Designing a nanobody against a DUF3850 protein

The target was a DUF3850 domain-containing protein from an unclassified Pseudoalteromonas, and the sequence used may be just one domain of it. The site was a surface of beta strands and their adjoining loops.

Target sequence: MTTHRLKIAPEYFGLVSVGMKTAEVRLNDRNYREHDYLYLCEFKNNEYTGRTVLVQVTHVLSSDEFPSGLKDGYCVLSFDIACVHFKFRG

Starting nanobody (VHH), 116 residues: QVQLQESGGGLVQPGGSLRLSCAASGDVRSLLVMGWYRQSPGKQRELVATIVINDPADHVYSVKGRFTISRENAKNAWYLQMNSLKPEDTGVYYCHAYLRGGRESWGQGTQVTVSS

In silico complex, binder last:
């Protein structure tokens, strides 16, 4: 079980943080496994915004399993939201 | 549960340095991501630095080159070294942890004041 830090664009961060987006398509350069955590950090204009969300991988669909739908080396990471941290607006 | 306790804040002159410490107690085996956030007067809490446990690819990040996060596994502690401090760095600094099972924990905060 490993925790992976990943950058995520603001529009996708918003959807993940409210549970509407529950999958990410990524190059599998990290050997993602079920039960791994994804530490998704919102990234805009070459800097982190400070918003983060932690999700847990529930399934990995590799390009080997679905080559007609996935570019070689890519995977679909299905996940459940685990914890959300937002910037606090005072 | 994990409890977090910050220390090391205080008053420092511009150009000076401080080292903040965060000590974790309780179910420390559940720690996944540790970090530091700060809240400046009139602003939202913002990320300063994070360290990911057991991520060989990208385990350490700091927003500013003047700030460095490090971890001491034997003591379940992590540190924020802040160098070349500026008045804009004034604020309350919080340690934060993400835990297994989707839990998180915050420290109470420690005040850092950079002023002559």
């Amino acid at each position: 079980m490993t925790t992976h830090r990943l950058k995520i664009a603001p529009e996708y961060f918003g959807l993940v943080s409210v549970g509407m987006k529950t999958a990410e398509v990524r190059l599998n350069d990290r050997n993602y496994r079920e039960h791994d955590y994804l530490y998704l950090c919102e990234f805009k204009n070459n800097e982190y915004t400070g918003r983060t969300v932690l999700v847990q991988v529930t399934h990995v669909l590799s390009s080997d399993e679905f080559p007609s739908g996935l570019k070689d080396g890519y995977c679909v990471l299905s996940f459940d939201i685990a914890c959300v941290h937002f910037k606090f607006r005072g | 549960q994990v409890q977090l306790q910050e220390s090391g804040g205080g008053l420092v002159q511009p150009g000076g340095s401080l080292r903040l410490s965060c000590a974790a107690s309780g179910d420390v085996r559940s720690l996944l991501v540790m970090g530091w956030y700060r809240q400046s007067p009139g602003k939202q809490r913002e990320l300063v630095a994070t360290i990911v446990i057991n991520d060989p690819a990208d385990h350490v990040y700091s927003v500013k080159g003047r700030f460095t996060i490090s971890r001491e596994n034997a003591k379940n502690a992590w540190y924020l070294q802040m160098n070349s401090l500026k008045p804009e760095d004034t604020g309350v600094y919080y340690c934060h942890a993400y835990l297994r099972g989707g839990r998180e924990s915050w420290g109470q905060g420690t005040q850092v004041t950079v002023s002559s």

All structures and binding effects described here were predicted by computer, not measured in a laboratory. Residues are numbered sequentially along each chain, without an antibody numbering scheme.

At the start, the binder's L32 and V33 in CDR1 lay against target Y37 and Y39, respectively. In CDR2, T50 also met target Y39, and V52 met T3. From CDR3, Y98 reached across target Y39, T52, L54 and C83, while framework residues lined the edges. A script chose the swaps, and each step was compared with the working design, the best found up to that point.

The first step made Y98→V and E104→R in CDR3, and the predicted complex weakened. Y98 had combined broad packing with hydrogen bonds to the side chain and backbone of target T52, and E104 had rested on target C83. The variant could not be placed reliably on the target. Valine lacks tyrosine's reach and hydroxyl, a plausible cause, but the charge reversal at 104 may also have mattered. Both swaps were dropped.

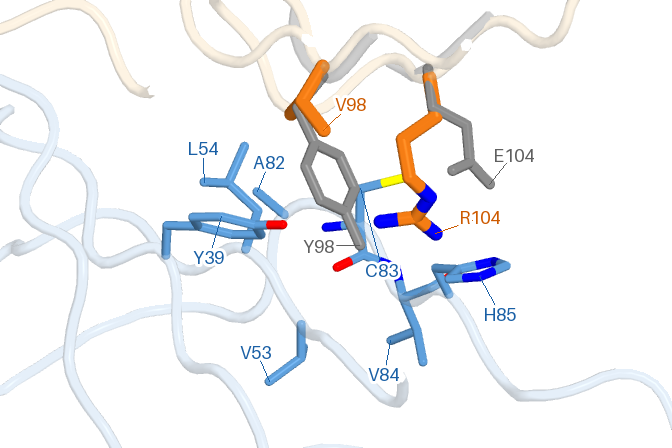
Y98→V and E104→R overlaid on the earlier pose near target Y39, L54 and C83, with old side chains gray, new ones orange and target residues blue. Dashes in these pictures mark polar contacts in a single prediction; the discussion ignores those that don't recur across predictions.

Next came L32→F and V33→L in CDR1 with P56→E in CDR2, and the predicted consequence was weaker binding. L32 had touched target M1 and Y37, V33 had touched Y39, and P56 had no lasting contact. No dependable pose emerged. The larger CDR1 side chains may have crowded the target's tyrosines, though the swaps were not separated.

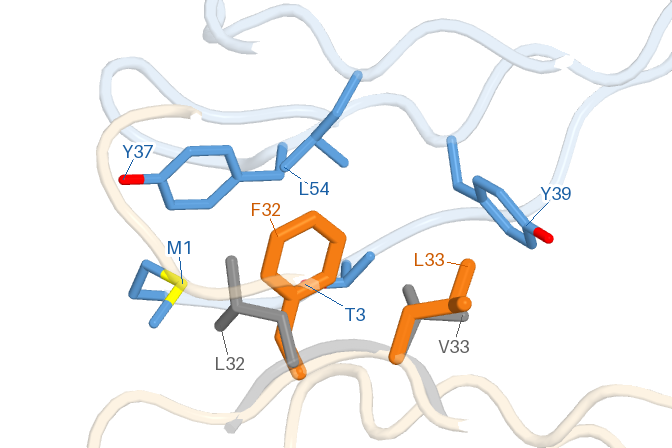
L32→F and V33→L overlaid on the earlier pose, beside target M1, Y37 and Y39.

The mutant with L32→D, D58→P and L99→Q looked like a step backward in the prediction, and its placement was uncertain. Aspartate put a charge where leucine had covered target M1 and Y37, which could be costly. D58 in CDR2 had only grazed target R5, and L99 in CDR3 had only grazed L54, but either could have shaped its loop.

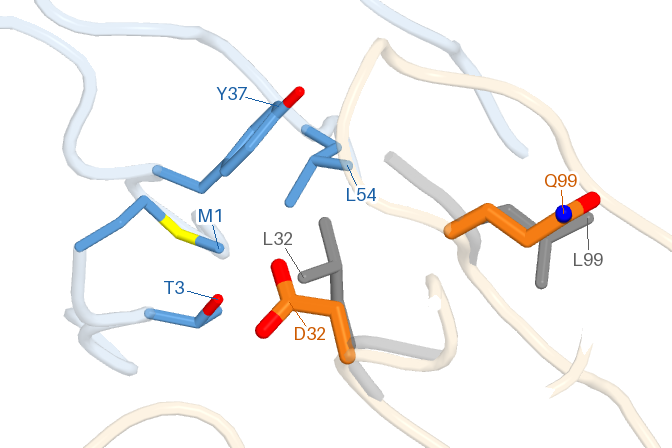
L32→D and L99→Q overlaid on the earlier pose, near target M1, Y37 and L54.

The single CDR3 swap R103→L gave a predicted gain in affinity. Arginine had brushed target C83, leucine made no lasting contact, and the binder's framework Y37 lost its packing on target H85. These contacts did not explain the gain. R103→L entered the working design.

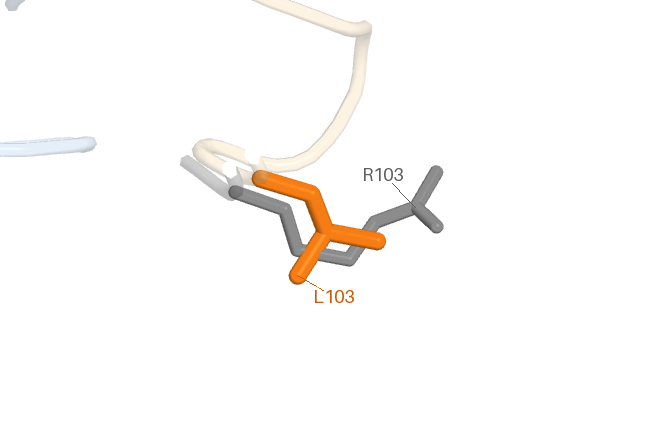
R103→L, with no target residue close enough to be drawn.

Per the model, R29→S in CDR1 with N54→S in CDR2 probably impaired recognition of the target severely. Neither original residue had held a steady contact, yet the variant had no reliable pose. The contacts offered no reason, and the pair was set aside.

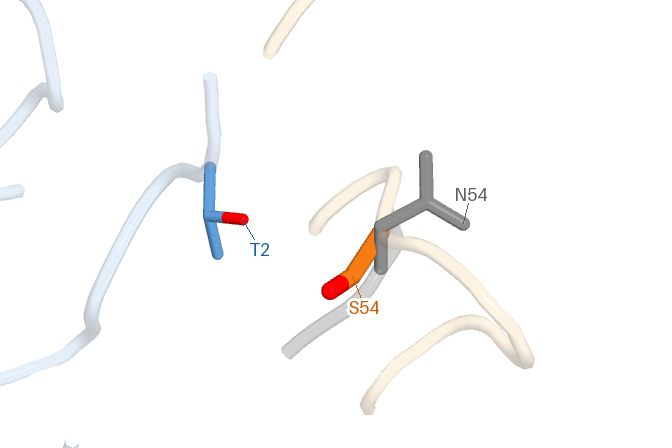
N54→S beside target T2.

Owing to T50→M, G101→F and E104→V together, the modelled complex weakened greatly and had no well-defined arrangement. The binder's T50 had packed against target Y39, the backbone of G101 had hydrogen-bonded to target Y37 in the starting design, and E104 had lain on C83. Added bulk at 50 or lost flexibility at 101 could each have done harm.

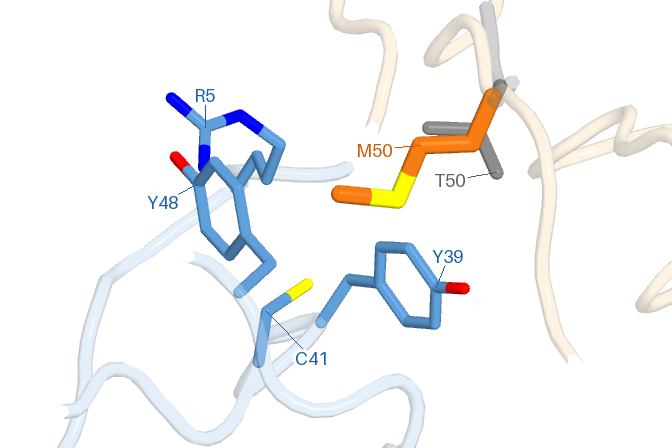
T50→M among target R5, Y39, C41 and Y48.

R29→S and N54→S then returned alongside G102→R in CDR3, and the consequence was stronger predicted binding. Glycine had only skimmed target Y37, A82 and C83. Arginine formed a salt bridge with target D80, hydrogen-bonded to the backbone of I81 and packed on A82, using both its charged tip and its long stem. The binder's S54 bonded to the backbone of target T3, Y98 picked up H85, and S29 stayed out of contact. Since the serines alone had fared badly, the arginine made the difference in this background. All three swaps were kept.

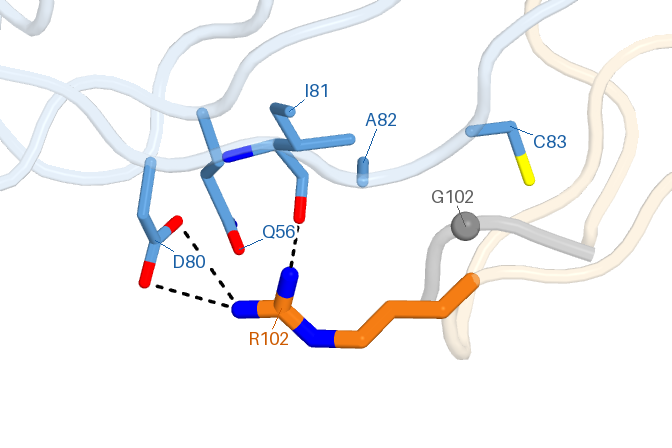
G102→R with target Q56, D80, I81, A82 and C83.

With T50→I in CDR2, the mutant looked like a large step backward in the model. In the working design, T50 both packed on target Y39 and hydrogen-bonded to it, whereas the isoleucine variant gave no trustworthy pose. Isoleucine keeps threonine's branching but is larger and has no hydroxyl, so size, polarity or both probably mattered.

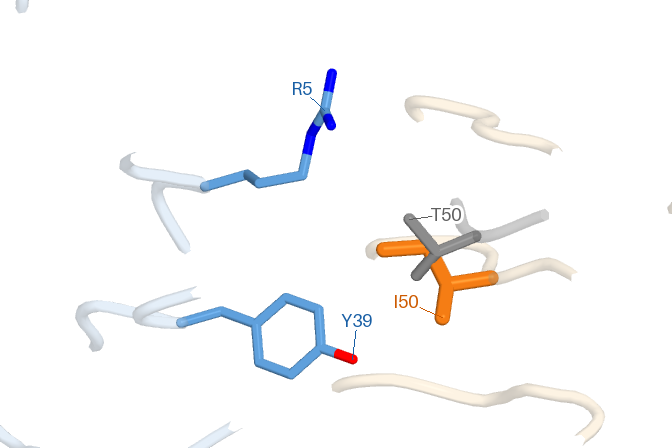
T50→I beside target R5 and Y39.

At the same position, T50→K brought a large loss of predicted affinity, again without a settled pose. Lysine can donate hydrogen bonds, but it is long and would bring positive charge near target R5. Taken with isoleucine and methionine, it suggested that the space beside target Y39 suited a short polar side chain. Threonine stayed.

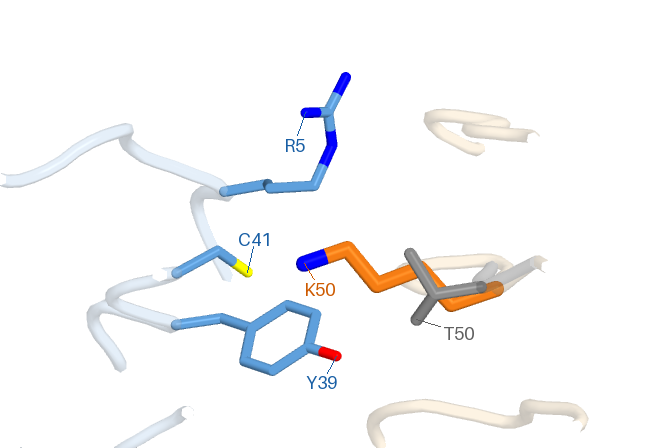
T50→K overlaid on the earlier pose, near target R5, Y39 and C41.

According to the model, L32→S in CDR1 probably damaged recognition badly. Leucine had packed against the target's Y37, and with serine the binder could not be positioned with confidence. This lone swap suggested that the tyrosine needed hydrophobic cover, though the earlier variant containing phenylalanine gave no support for simply adding bulk.

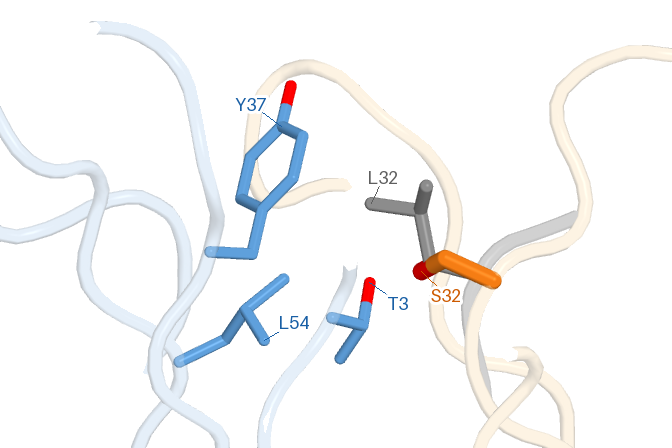
L32→S overlaid on the earlier pose, near target T3, Y37 and L54.

Owing to S54→V in CDR2, the predicted complex weakened sharply and no clear pose remained. Serine had hydrogen-bonded to the backbone of target T3. Valine's side chain cannot make that bond, and its branching may have fitted poorly against the target's first strand.

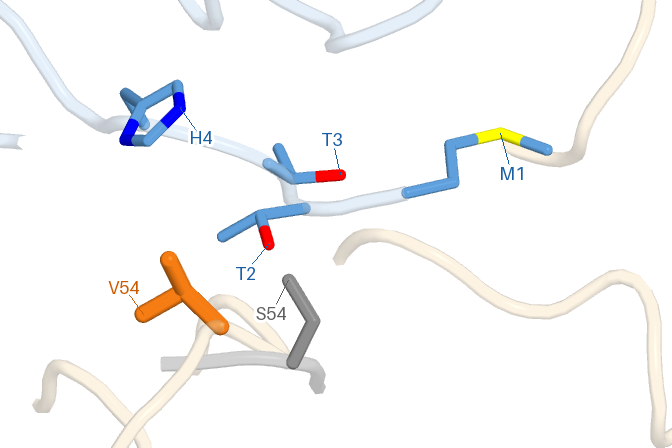
S54→V overlaid on the earlier pose, along target M1, T2, T3 and H4.

The computed consequence of S54→Y with R100→Q was weakened binding, although a pose survived. Tyrosine lost the bond to target T3 and found no steady partner. In CDR3, R100 had packed on target M1, while glutamine only brushed M1 and Y37. New packing of framework R45 and W106 on target F88 apparently did not compensate, and neither swap was kept.

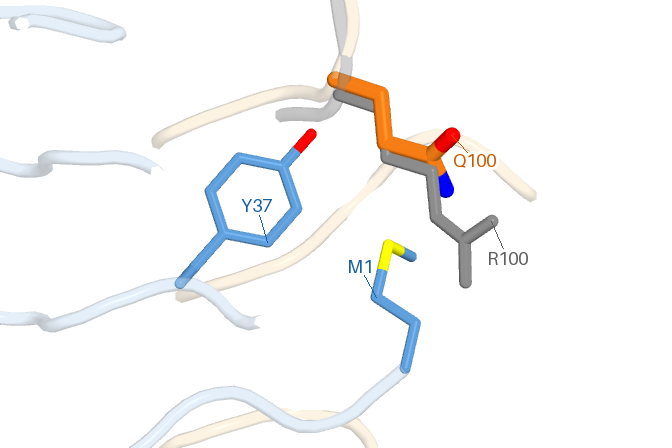
R100→Q beside target M1 and Y37.

The mutant with S54→N and R102→G, which restored both starting residues, looked like a setback in the prediction. Asparagine only grazed target T2 and T3, glycine gave up the hold on D80, I81 and A82, and Y98 left H85. The binder's V52 and D55 gained contacts with target R5, and D55 formed a salt bridge with target R30, evidently a poorer trade. This variant kept a pose where the earlier one with S54 and G102 had not, so serine seemed useful only in company with R102.

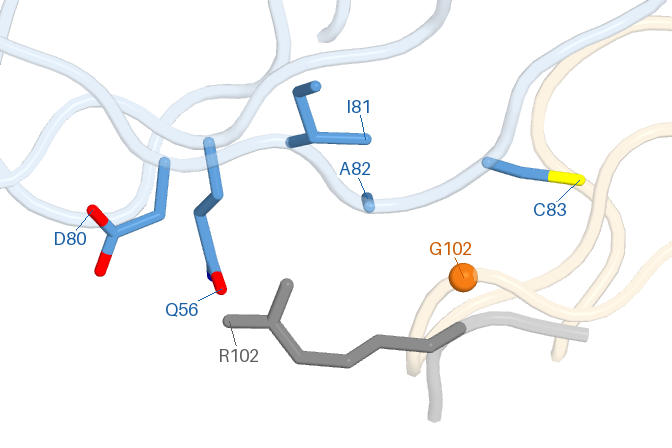
R102→G with target Q56, D80, I81, A82 and C83.

Combining S54→I with R100→F produced a steep fall in predicted affinity and no convincing pose. The hydroxyl that bonded to target T3 was gone, as was the arginine lying on M1. The result echoed valine at 54, but phenylalanine may have shared the blame.

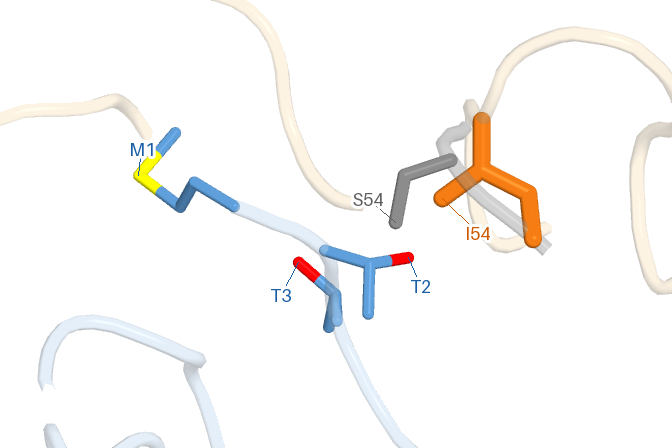
S54→I beside target M1, T2 and T3.

Per the model, V33→I with V52→G probably impaired recognition greatly, leaving the binder's position unresolved. V33 had packed on target Y39, and V52 on T3. One swap added bulk and the other removed a side chain, so crowding and an empty gap were both possible explanations. The valines stayed.

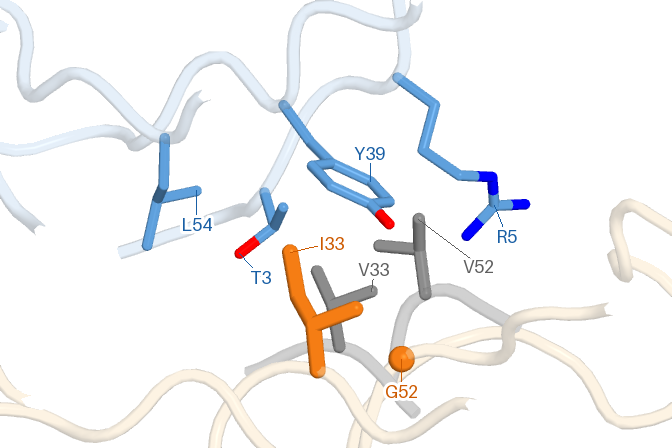
V33→I and V52→G near target T3, R5, Y39 and L54.

Owing to E104→Q in CDR3, the modelled complex strengthened. Glutamine kept glutamate's packing on target C83 and added a hydrogen bond to the backbone of V84, a residue that the binder's Y98 now also touched. The two side chains are nearly the same size, but an amide can donate a hydrogen bond where a carboxylate cannot, which may explain the gain. The swap was carried forward.

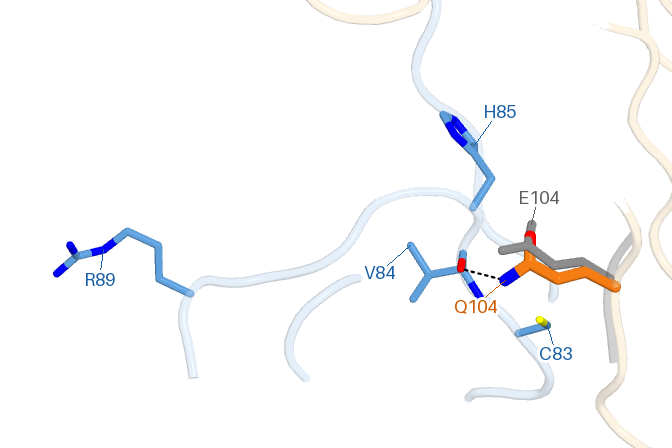
E104→Q with target C83, V84, H85 and R89.

The consequence of M34→V in CDR1 with L99→V in CDR3 was stronger predicted binding. Neither position held a steady target contact before or after. Elsewhere, the binder's L47 gained packing on target T52, V52 reached Y39 and R102 hydrogen-bonded to Q56, while Y98 let go of V84. The smaller residues may have let the loops settle differently, although neither could be credited alone. Both joined the working design.

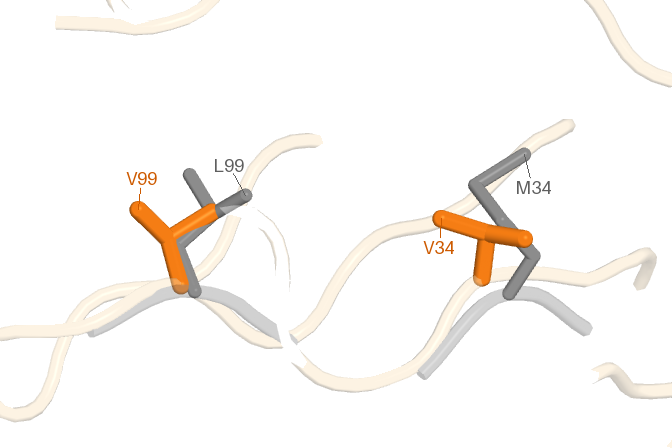
M34→V and L99→V, with no target residue close enough to be drawn.

The mutant with L32→F, Y98→T and Q104→S looked like a major step backward in the model and had no reliable pose. L32 had covered target Y37. Y98 had packed on Y39, L54 and C83 and hydrogen-bonded to T52 and the backbone of H85, while Q104 had held C83 and V84. Threonine and serine were probably too short to replace these contacts, but the three effects could not be separated.

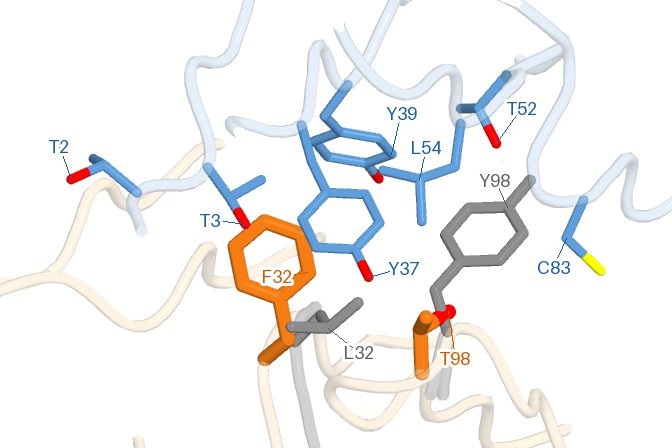
Y98→T and L32→F overlaid on the earlier pose, near target Y37, Y39, T52, L54 and C83.

The best design overall therefore carried R29→S, M34→V, N54→S, L99→V, G102→R, R103→L and E104→Q. It was predicted to bind far better than the start, with a confidently modelled interface.

Final sequence: QVQLQESGGGLVQPGGSLRLSCAASGDVSSLLVVGWYRQSPGKQRELVATIVISDPADHVYSVKGRFTISRENAKNAWYLQMNSLKPEDTGVYYCHAYVRGRLQSWGQGTQVTVSS

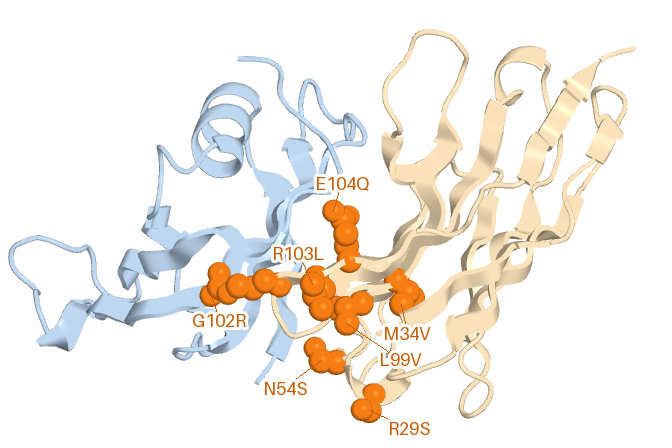
The whole final complex, with the target pale blue, the binder pale orange and side chains that differ from the start as orange spheres.

The predictions favored a binder that covered the target's strands with modest hydrophobic side chains: leucine at 32 against target Y37, and valines at 33 and 52 around Y39 and T3. Tyrosine at 98 spanned target Y39, T52, L54, C83 and H85, though it was never changed alone. Framework Y37, E46, L47, Y61 and W106 supplied the rim. The favored polar residues were threonine at 50 for target Y39, arginine at 102 for D80 and its neighbors, serine at 54 for the T3 backbone when that arginine was present, and glutamine at 104 for the V84 backbone. Away from the contacts, the predictions preferred leucine at 103 and the pair of valines at 34 and 99. They argued against larger side chains at 50, hydrophobic or bulky ones at 54, small polar ones at 32 and, less certainly, shortening 98 or enlarging 32 and 33.